Client: The target is SirA, the sporulation inhibitor of replication protein from Bacillaceae, and the binder is a 91-residue miniprotein.

Target sequence: MRSYQIYSIEKEVAEYYYGRERMFYDLFFQYLYVSGNLKEIIRKQIKYITKPLPILSIHHLMNQSLAKKNELIWDGRKYHMKGNTHENGVEFQLEEQKLLIQAWGNYDSESIFLEALRKFDGRLLAIDIENERFGWIKPIKERKFV

Starting binder sequence: NFDDDRQGFLVLDFILRPLGISQREYFRYVRDVMKLGVRNPDEAVEYLFSSEKGFEDFLRGMKELARSKGVPEEKIRKAEERARKWWAFQQ

Computed backbone of the complex, before any changes:
Amino acid sequence: MRSYQIYSIEKEVAEYYYGRERMFYDLFFQYLYVSGNLKEIIRKQIKYITKPLPILSIHHLMNQSLAKKNELIWDGRKYHMKGNTHENGVEFQLEEQKLLIQAWGNYDSESIFLEALRKFDGRLLAIDIENERFGWIKPIKERKFV
Amino acid sequence: NFDDDRQGFLVLDFILRPLGISQREYFRYVRDVMKLGVRNPDEAVEYLFSSEKGFEDFLRGMKELARSKGVPEEKIRKAEERARKWWAFQQ
């Protein structure tokens, strides 16, 4: 089972921490393990640095990109897509502040969703907390000089 | 540990770094000069951002440390504006 969280990062913050994306990973990692007031402080930091996802636009993009390839099933909360062998599959849940992806089997399962998301012109950061992996869905291109 | 590049305090780093203040330097100031009784960065962050009194202590320490380093007042004012914007969001 592979689990990804995907956030849209505020432009100023994304640009400021370009090349230092571990700053984001550690924030999200810490949120899982702290409690009490500190957890609430970390939660508010996450909300402050992220943007609400354009939920309708992402739903539209997913349906356009996936409509002809696979059976996409909406259950009222999650999208489901399973391979012919049931050994492969992916679940996709869209929340206001994040996307949740759970995938199993070969990596082609989640790659379909990730490729569709690359068409979205946002600063989308994908984070795999369990495996300490993180990266931009679409490369951040910094062309300005400071 | 104060030597850790702990990224769980990303907003704190976002406020302090334009002043040339590292999180390590700030937490040492809080511990040693302001003597707020905090034992580690987690306790410091919890104290400084859990109440209005804590937040005013954060601003006081930030401004004192920045001035001691010769940081221009305009940069200090901008950092305070950023900090107050985040604090208002947190409320």

Structures and effects on binding alike are computed estimates, and no experiment has tested them. The first candidate puts tyrosine in place of Phe89, on the binder's last helix. What does Phe89 do there, and how does the swap fare?

Consultant: Phe89 lies against the target's Lys47 and Tyr48. With tyrosine, the candidate scores below the starting design, which stays the running best. The new ring meets the same two target residues, so the contacts alone don't explain the drop. Tyrosine's extra hydroxyl may be unwelcome at a spot that suits a purely greasy ring.

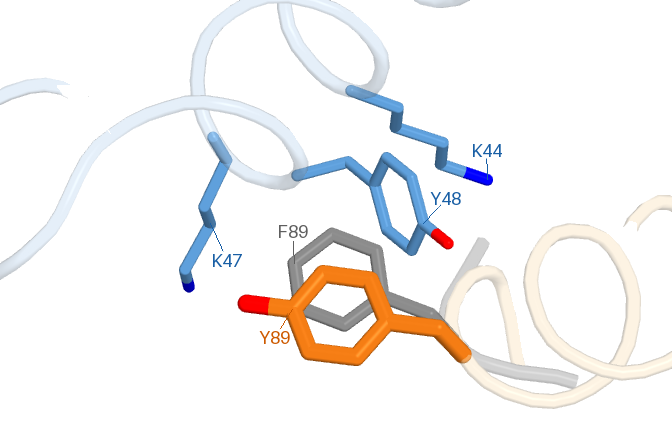
Tyrosine in place of the binder's Phe89 (old side chain gray, new one orange), with the target's Lys44, Lys47 and Tyr48 in blue. Throughout, dashed lines are the polar contacts of just the one model drawn; the discussion ignores those that don't recur across predictions.

Client: And glutamate in place of Leu10, on the binder's first helix?

Consultant: Leu10 sits among the target's Tyr17, Met23, Phe24 and Ile49, while its backbone hydrogen-bonds to Tyr17 and Gln45. Predicted affinity falls sharply with glutamate, and the running best is unchanged. The model no longer settles on a trustworthy placement, so there are no new contacts to read. The likely reason is that a negative charge is costly in such a largely hydrophobic setting.

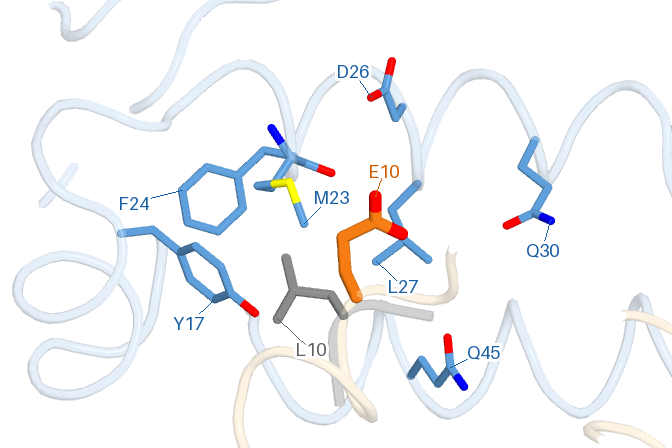
Glutamate in place of the binder's Leu10, near the target's Tyr17, Met23, Phe24, Asp26, Leu27, Gln30 and Gln45.

Client: Next is arginine in place of Glu46, on the binder's third helix. What is Glu46 touching?

Consultant: It rests against the target's Asn37. The arginine candidate is less likely to bind, by the model, and is not carried forward. Arg46 makes only slight contact with the target's Asn37, Leu38 and Ile41. Its longer, positively charged chain seems to find no good partner there.

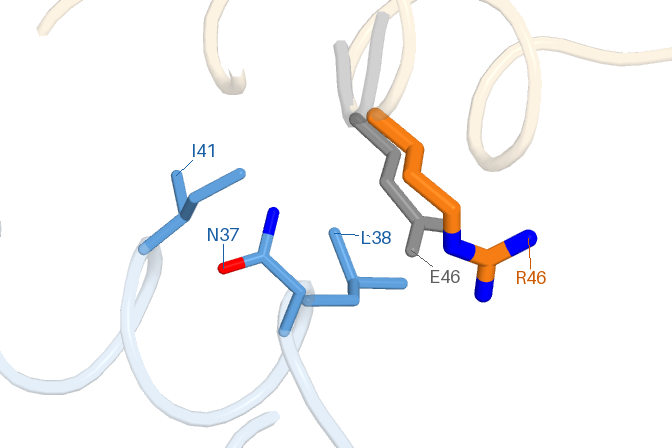
Arginine in place of the binder's Glu46, beside the target's Asn37, Leu38 and Ile41.

Client: On the same helix, consider threonine in place of Phe49.

Consultant: Phe49 covers the target's Ile41. The swap lowers predicted affinity, so phenylalanine stays. Thr49 only grazes Ile41, probably because it is too small to fill the space left by the ring. Other contacts shift too. The binder's Val11 gains Tyr48, and its Glu46 gains Ile41 and a hydrogen bond to Asn37. Against that, the binder's Asp13, Arg17 and Val45 lose their packing against the target's Tyr17, Tyr16 and Leu38, respectively.

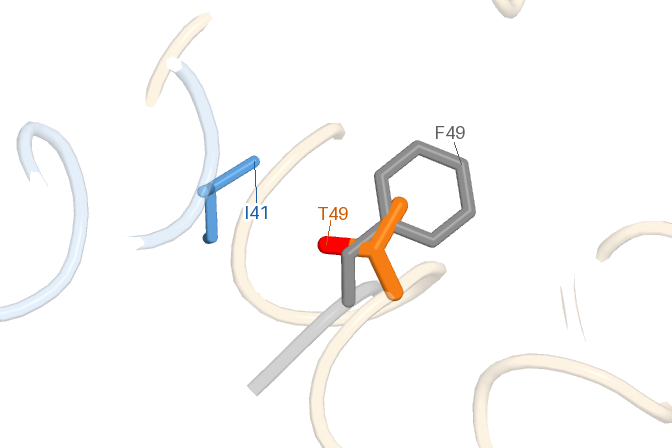
Threonine in place of the binder's Phe49, facing the target's Ile41.

Client: What about a large side chain in the loop before the first helix: tryptophan in place of Gly8?

Consultant: Gly8 makes only light contact with the target's Asp26, Leu27, Gln30, Ile42 and Gln45. The tryptophan candidate scores below the running best, which again stands. For all its size, Trp8 has only slight contact with Gln30 and Gln45. The added bulk apparently finds no surface to settle against.

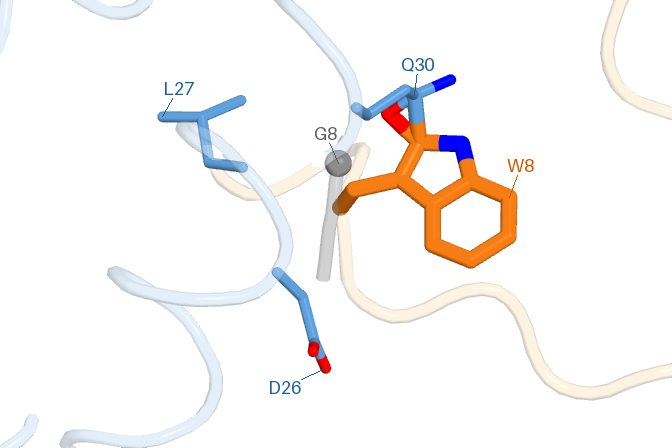
Tryptophan in place of the binder's Gly8, near the target's Asp26, Leu27 and Gln30.

Client: Return to Glu46, this time with lysine in its place. Glutamate still rests on Asn37 in the running best.

Consultant: Predicted affinity decreases here as well, and glutamate is kept. Lys46 leaves Asn37 and lies against the target's Leu38 instead. Like arginine, it brings a positive charge to a spot where its neighbors offer no opposite charge, which may be why neither swap helps.

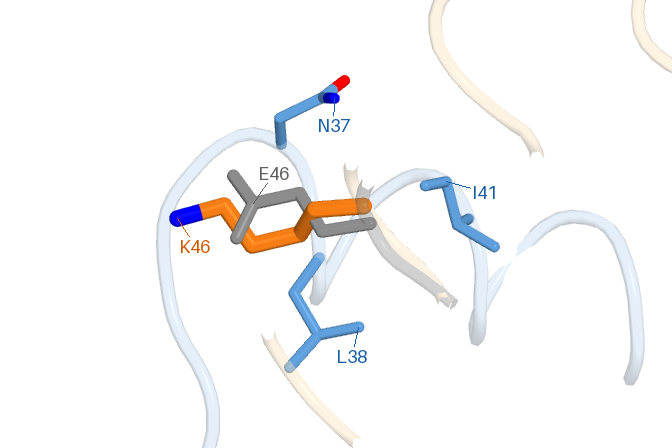
Lysine in place of the binder's Glu46, beside the target's Asn37, Leu38 and Ile41.

Client: Near the end of the last helix, how does phenylalanine do in place of Gln90?

Consultant: Gln90 lies along the target's Lys44, and its backbone hydrogen-bonds to that residue. The phenylalanine candidate is less likely to bind, by the model, and is set aside. Yet Phe90 touches more of the target: Lys44, Lys47 and Tyr48. The backbone hydrogen bond is gone, which may contribute, but the contacts don't settle the matter. More contact is not automatically better.

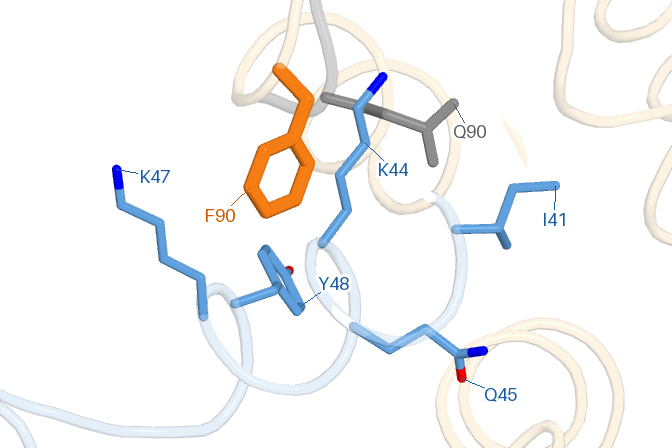
Phenylalanine in place of the binder's Gln90, near the target's Ile41, Lys44, Gln45, Lys47 and Tyr48.

Client: One turn earlier on that helix, the candidate has phenylalanine in place of Trp86.

Consultant: Trp86 packs against the target's Gln45 and Tyr48. With phenylalanine the candidate scores above the running best and replaces it, so Phe86 is carried forward. The new ring meets the same two residues, and the contact list doesn't show where the gain comes from. One possibility is that the smaller aromatic ring fits the space more easily.

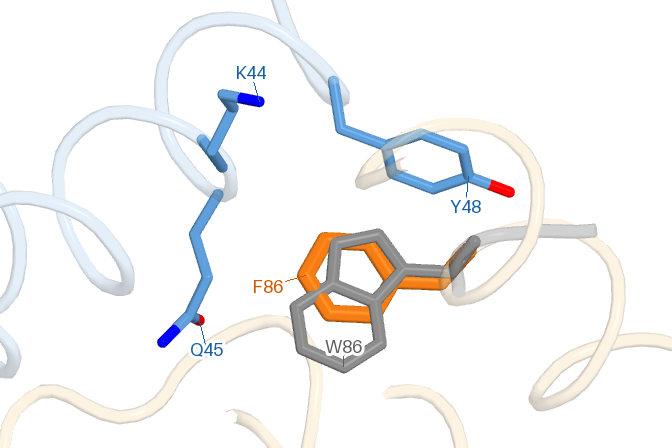
Phenylalanine in place of the binder's Trp86, near the target's Lys44, Gln45 and Tyr48.

Client: With Phe86 in place, try asparagine for Asp42, on the third helix.

Consultant: Asp42 lies against the target's Leu38. The swap leaves predicted affinity about where it was, and the running best keeps aspartate. Asn42 rests on Leu38 in the same way. The two side chains are nearly the same size, so the negative charge itself seems to matter little here.

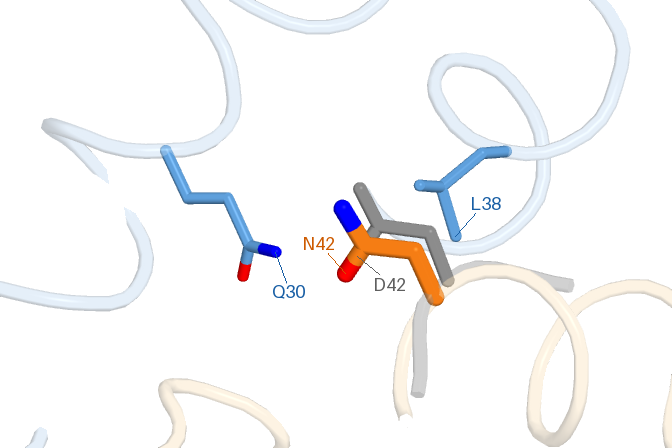
Asparagine in place of the binder's Asp42, with the target's Gln30 and Leu38.

Client: Arg17, on the first helix, sits close to the target's Arg20, and the two charges are alike. What does phenylalanine do in its place?

Consultant: Predicted affinity drops by a wide margin, and arginine stays. Phe17 does pack against the target's Tyr16, but elsewhere the binder's Phe9 loses its contact with Ile42. Removing the like charge brings no benefit in the model, and these contacts don't fully explain so large a loss.

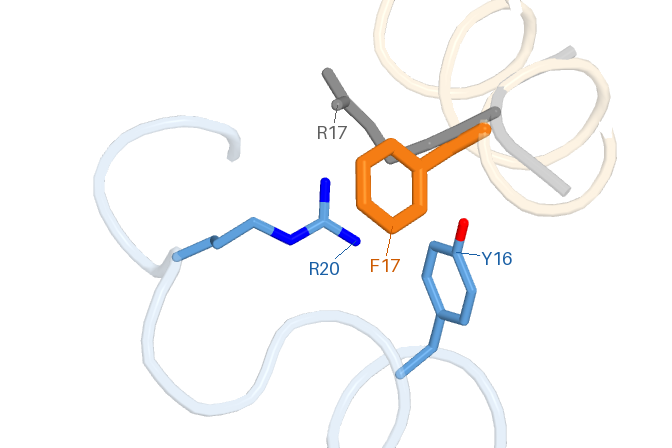
Phenylalanine in place of the binder's Arg17, near the target's Tyr16 and Arg20.

Client: Now Phe14, also on the first helix, with valine in its place.

Consultant: Phe14 covers the target's Glu12, Val13, Tyr16 and Tyr17, and its backbone hydrogen-bonds to Tyr17. The valine candidate scores far below the running best, so it goes no further. Val14 keeps the backbone hydrogen bond but packs only against Tyr17. The salt bridge between the binder's Arg82 and the target's Glu12 also disappears. Valine is probably too small to cover this patch.

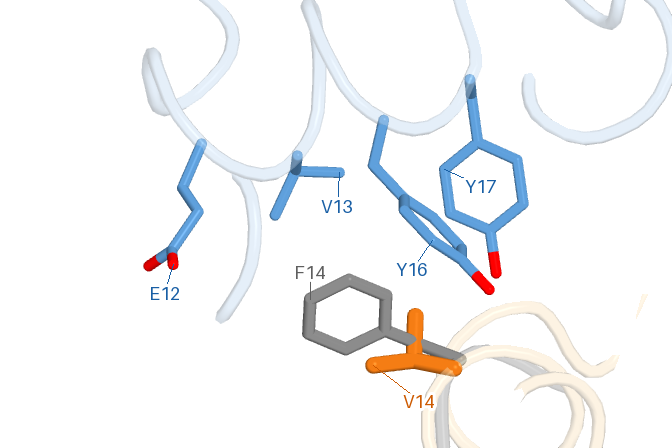
Valine in place of the binder's Phe14, facing the target's Glu12, Val13, Tyr16 and Tyr17.

Client: Would a longer, charged chain cover it? The candidate is arginine in place of that same Phe14.

Consultant: It is less likely to bind than the running best, by the model, though the fall is not as steep as with valine. Phenylalanine remains. Arg14 reaches Tyr16 and Tyr17 but loses Glu12, Val13 and the backbone hydrogen bond to Tyr17. The Arg82 salt bridge to Glu12 is lost again. Length without a broad hydrophobic ring seems a poor substitute.

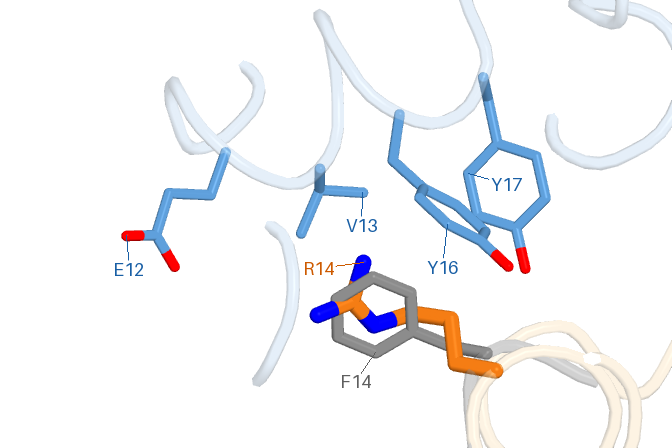
Arginine in place of the binder's Phe14, facing the target's Glu12, Val13, Tyr16 and Tyr17.

Client: In the loop near the binder's start, what follows from methionine in place of Arg6?

Consultant: Arg6 has just a light touch on the target's Asp26. Even so, the swap lowers predicted affinity, and arginine is retained. Met6 has no lasting contact with the target. Losing a positive charge near the negative Asp26 may account for some of the drop, though the original contact is slight.

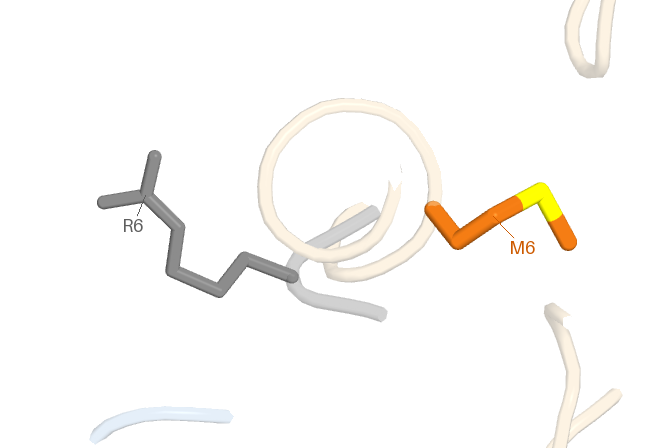
Methionine in place of the binder's Arg6, with the old binder laid onto the new pose and no target residue close enough to be drawn.

Client: Leu10 comes up again, now with valine in its place. In the running best, leucine packs among the target's Tyr17, Met23, Phe24, Leu27 and Ile49, with backbone hydrogen bonds to Tyr17 and Gln45.

Consultant: The candidate scores level with the running best, which stays as it is. Val10 keeps every one of those contacts and both hydrogen bonds. It is smaller but still hydrophobic, which is probably why the site tolerates it. Elsewhere, the binder's Arg6 comes near the target's Arg22, a pairing of like charges.

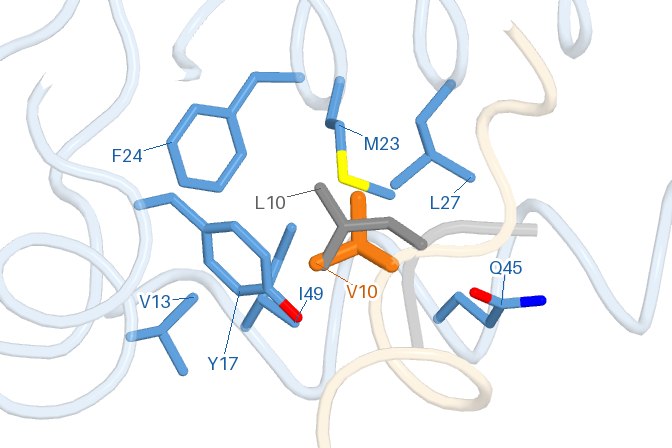
Valine in place of the binder's Leu10, among the target's Val13, Tyr17, Met23, Phe24, Leu27, Gln45 and Ile49.

Client: And Phe89, which still lies against Lys47 and Tyr48: what if tryptophan takes its place?

Consultant: Predicted affinity falls, and phenylalanine holds its position. Trp89 keeps both contacts and adds the target's Lys44, so reach is not what it lacks. Its extra bulk may fit less well, just as tyrosine's added hydroxyl may count against it at this position.

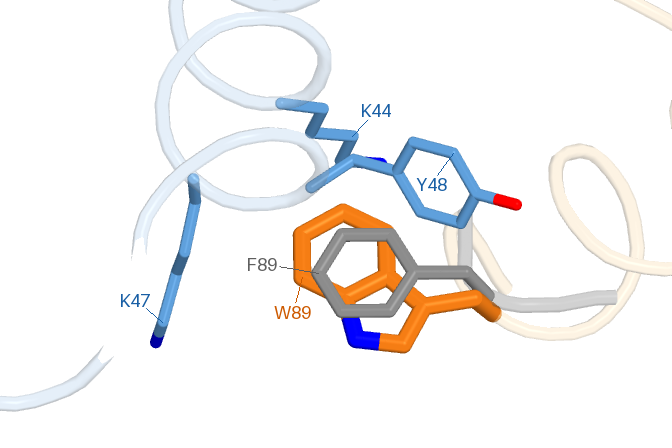
Tryptophan in place of the binder's Phe89, near the target's Lys44, Lys47 and Tyr48.

Client: Then tryptophan in place of Phe14, the ring that covers Glu12, Val13, Tyr16 and Tyr17.

Consultant: This candidate is more likely to bind, by the model, and becomes the running best. Trp14 packs against Glu12, Val13 and Tyr16 and keeps the backbone hydrogen bond to Tyr17, though it no longer packs against that residue. The Arg82 salt bridge to Glu12 is absent here too, so its loss alone doesn't doom a candidate. A broad aromatic surface appears to suit this patch.

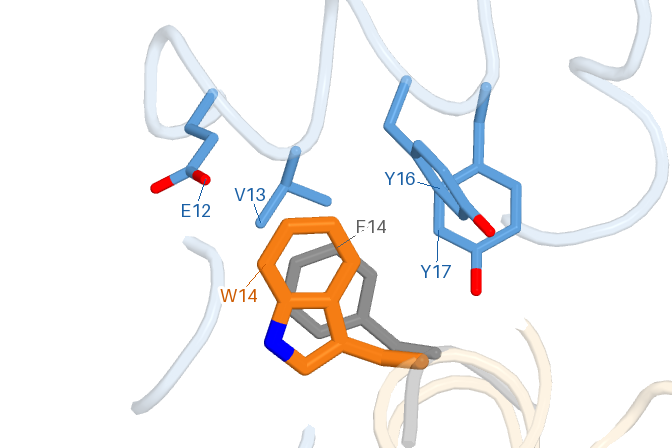
Tryptophan in place of the binder's Phe14, facing the target's Glu12, Val13, Tyr16 and Tyr17.

Client: Which design stands at the end, and what does this target want from a binder?

Consultant: The overall best carries two swaps, phenylalanine for Trp86 and tryptophan for Phe14. It scores far above the starting design, and the model places its interface with confidence.

Final binder sequence: NFDDDRQGFLVLDWILRPLGISQREYFRYVRDVMKLGVRNPDEAVEYLFSSEKGFEDFLRGMKELARSKGVPEEKIRKAEERARKFWAFQQ

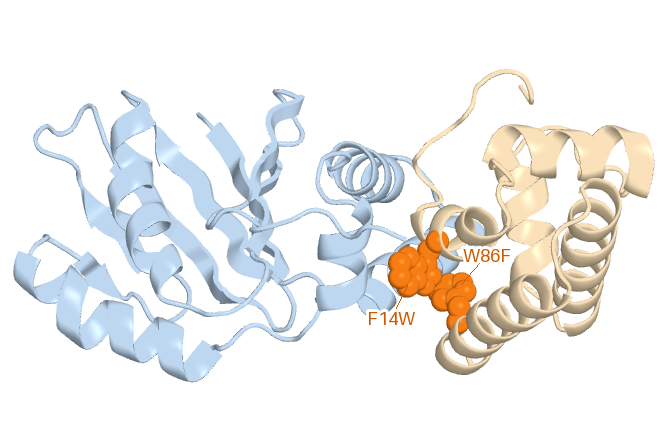
The whole final complex, with the target in pale blue, the binder in pale orange, and the side chains that differ from the start, Trp14 and Phe86, as orange spheres.

The predictions favor a binder whose first helix carries the center of the interface. Position 10 needs an uncharged, hydrophobic side chain among the target's Tyr17, Met23, Phe24 and Ile49; leucine and valine do equally well, while glutamate is very costly. Position 14 favors a large aromatic, with tryptophan above phenylalanine, and both valine and arginine fall short. Arginine is best kept at position 17, despite the target's Arg20 nearby.

On the third helix, phenylalanine at position 49 covers Ile41 better than threonine. Position 46 favors glutamate over either positively charged replacement, while position 42 accepts aspartate or asparagine.

On the last helix, phenylalanine is favored at position 86 over tryptophan, and at position 89 over both tyrosine and tryptophan. Glutamine is preferred to phenylalanine at position 90. In the leading loop, the model favors keeping Gly8 and Arg6, though their contacts are too slight to say firmly why.

The things to avoid are a charge in the hydrophobic center, a small side chain where a ring covers the target, and bulk added only to gain contacts.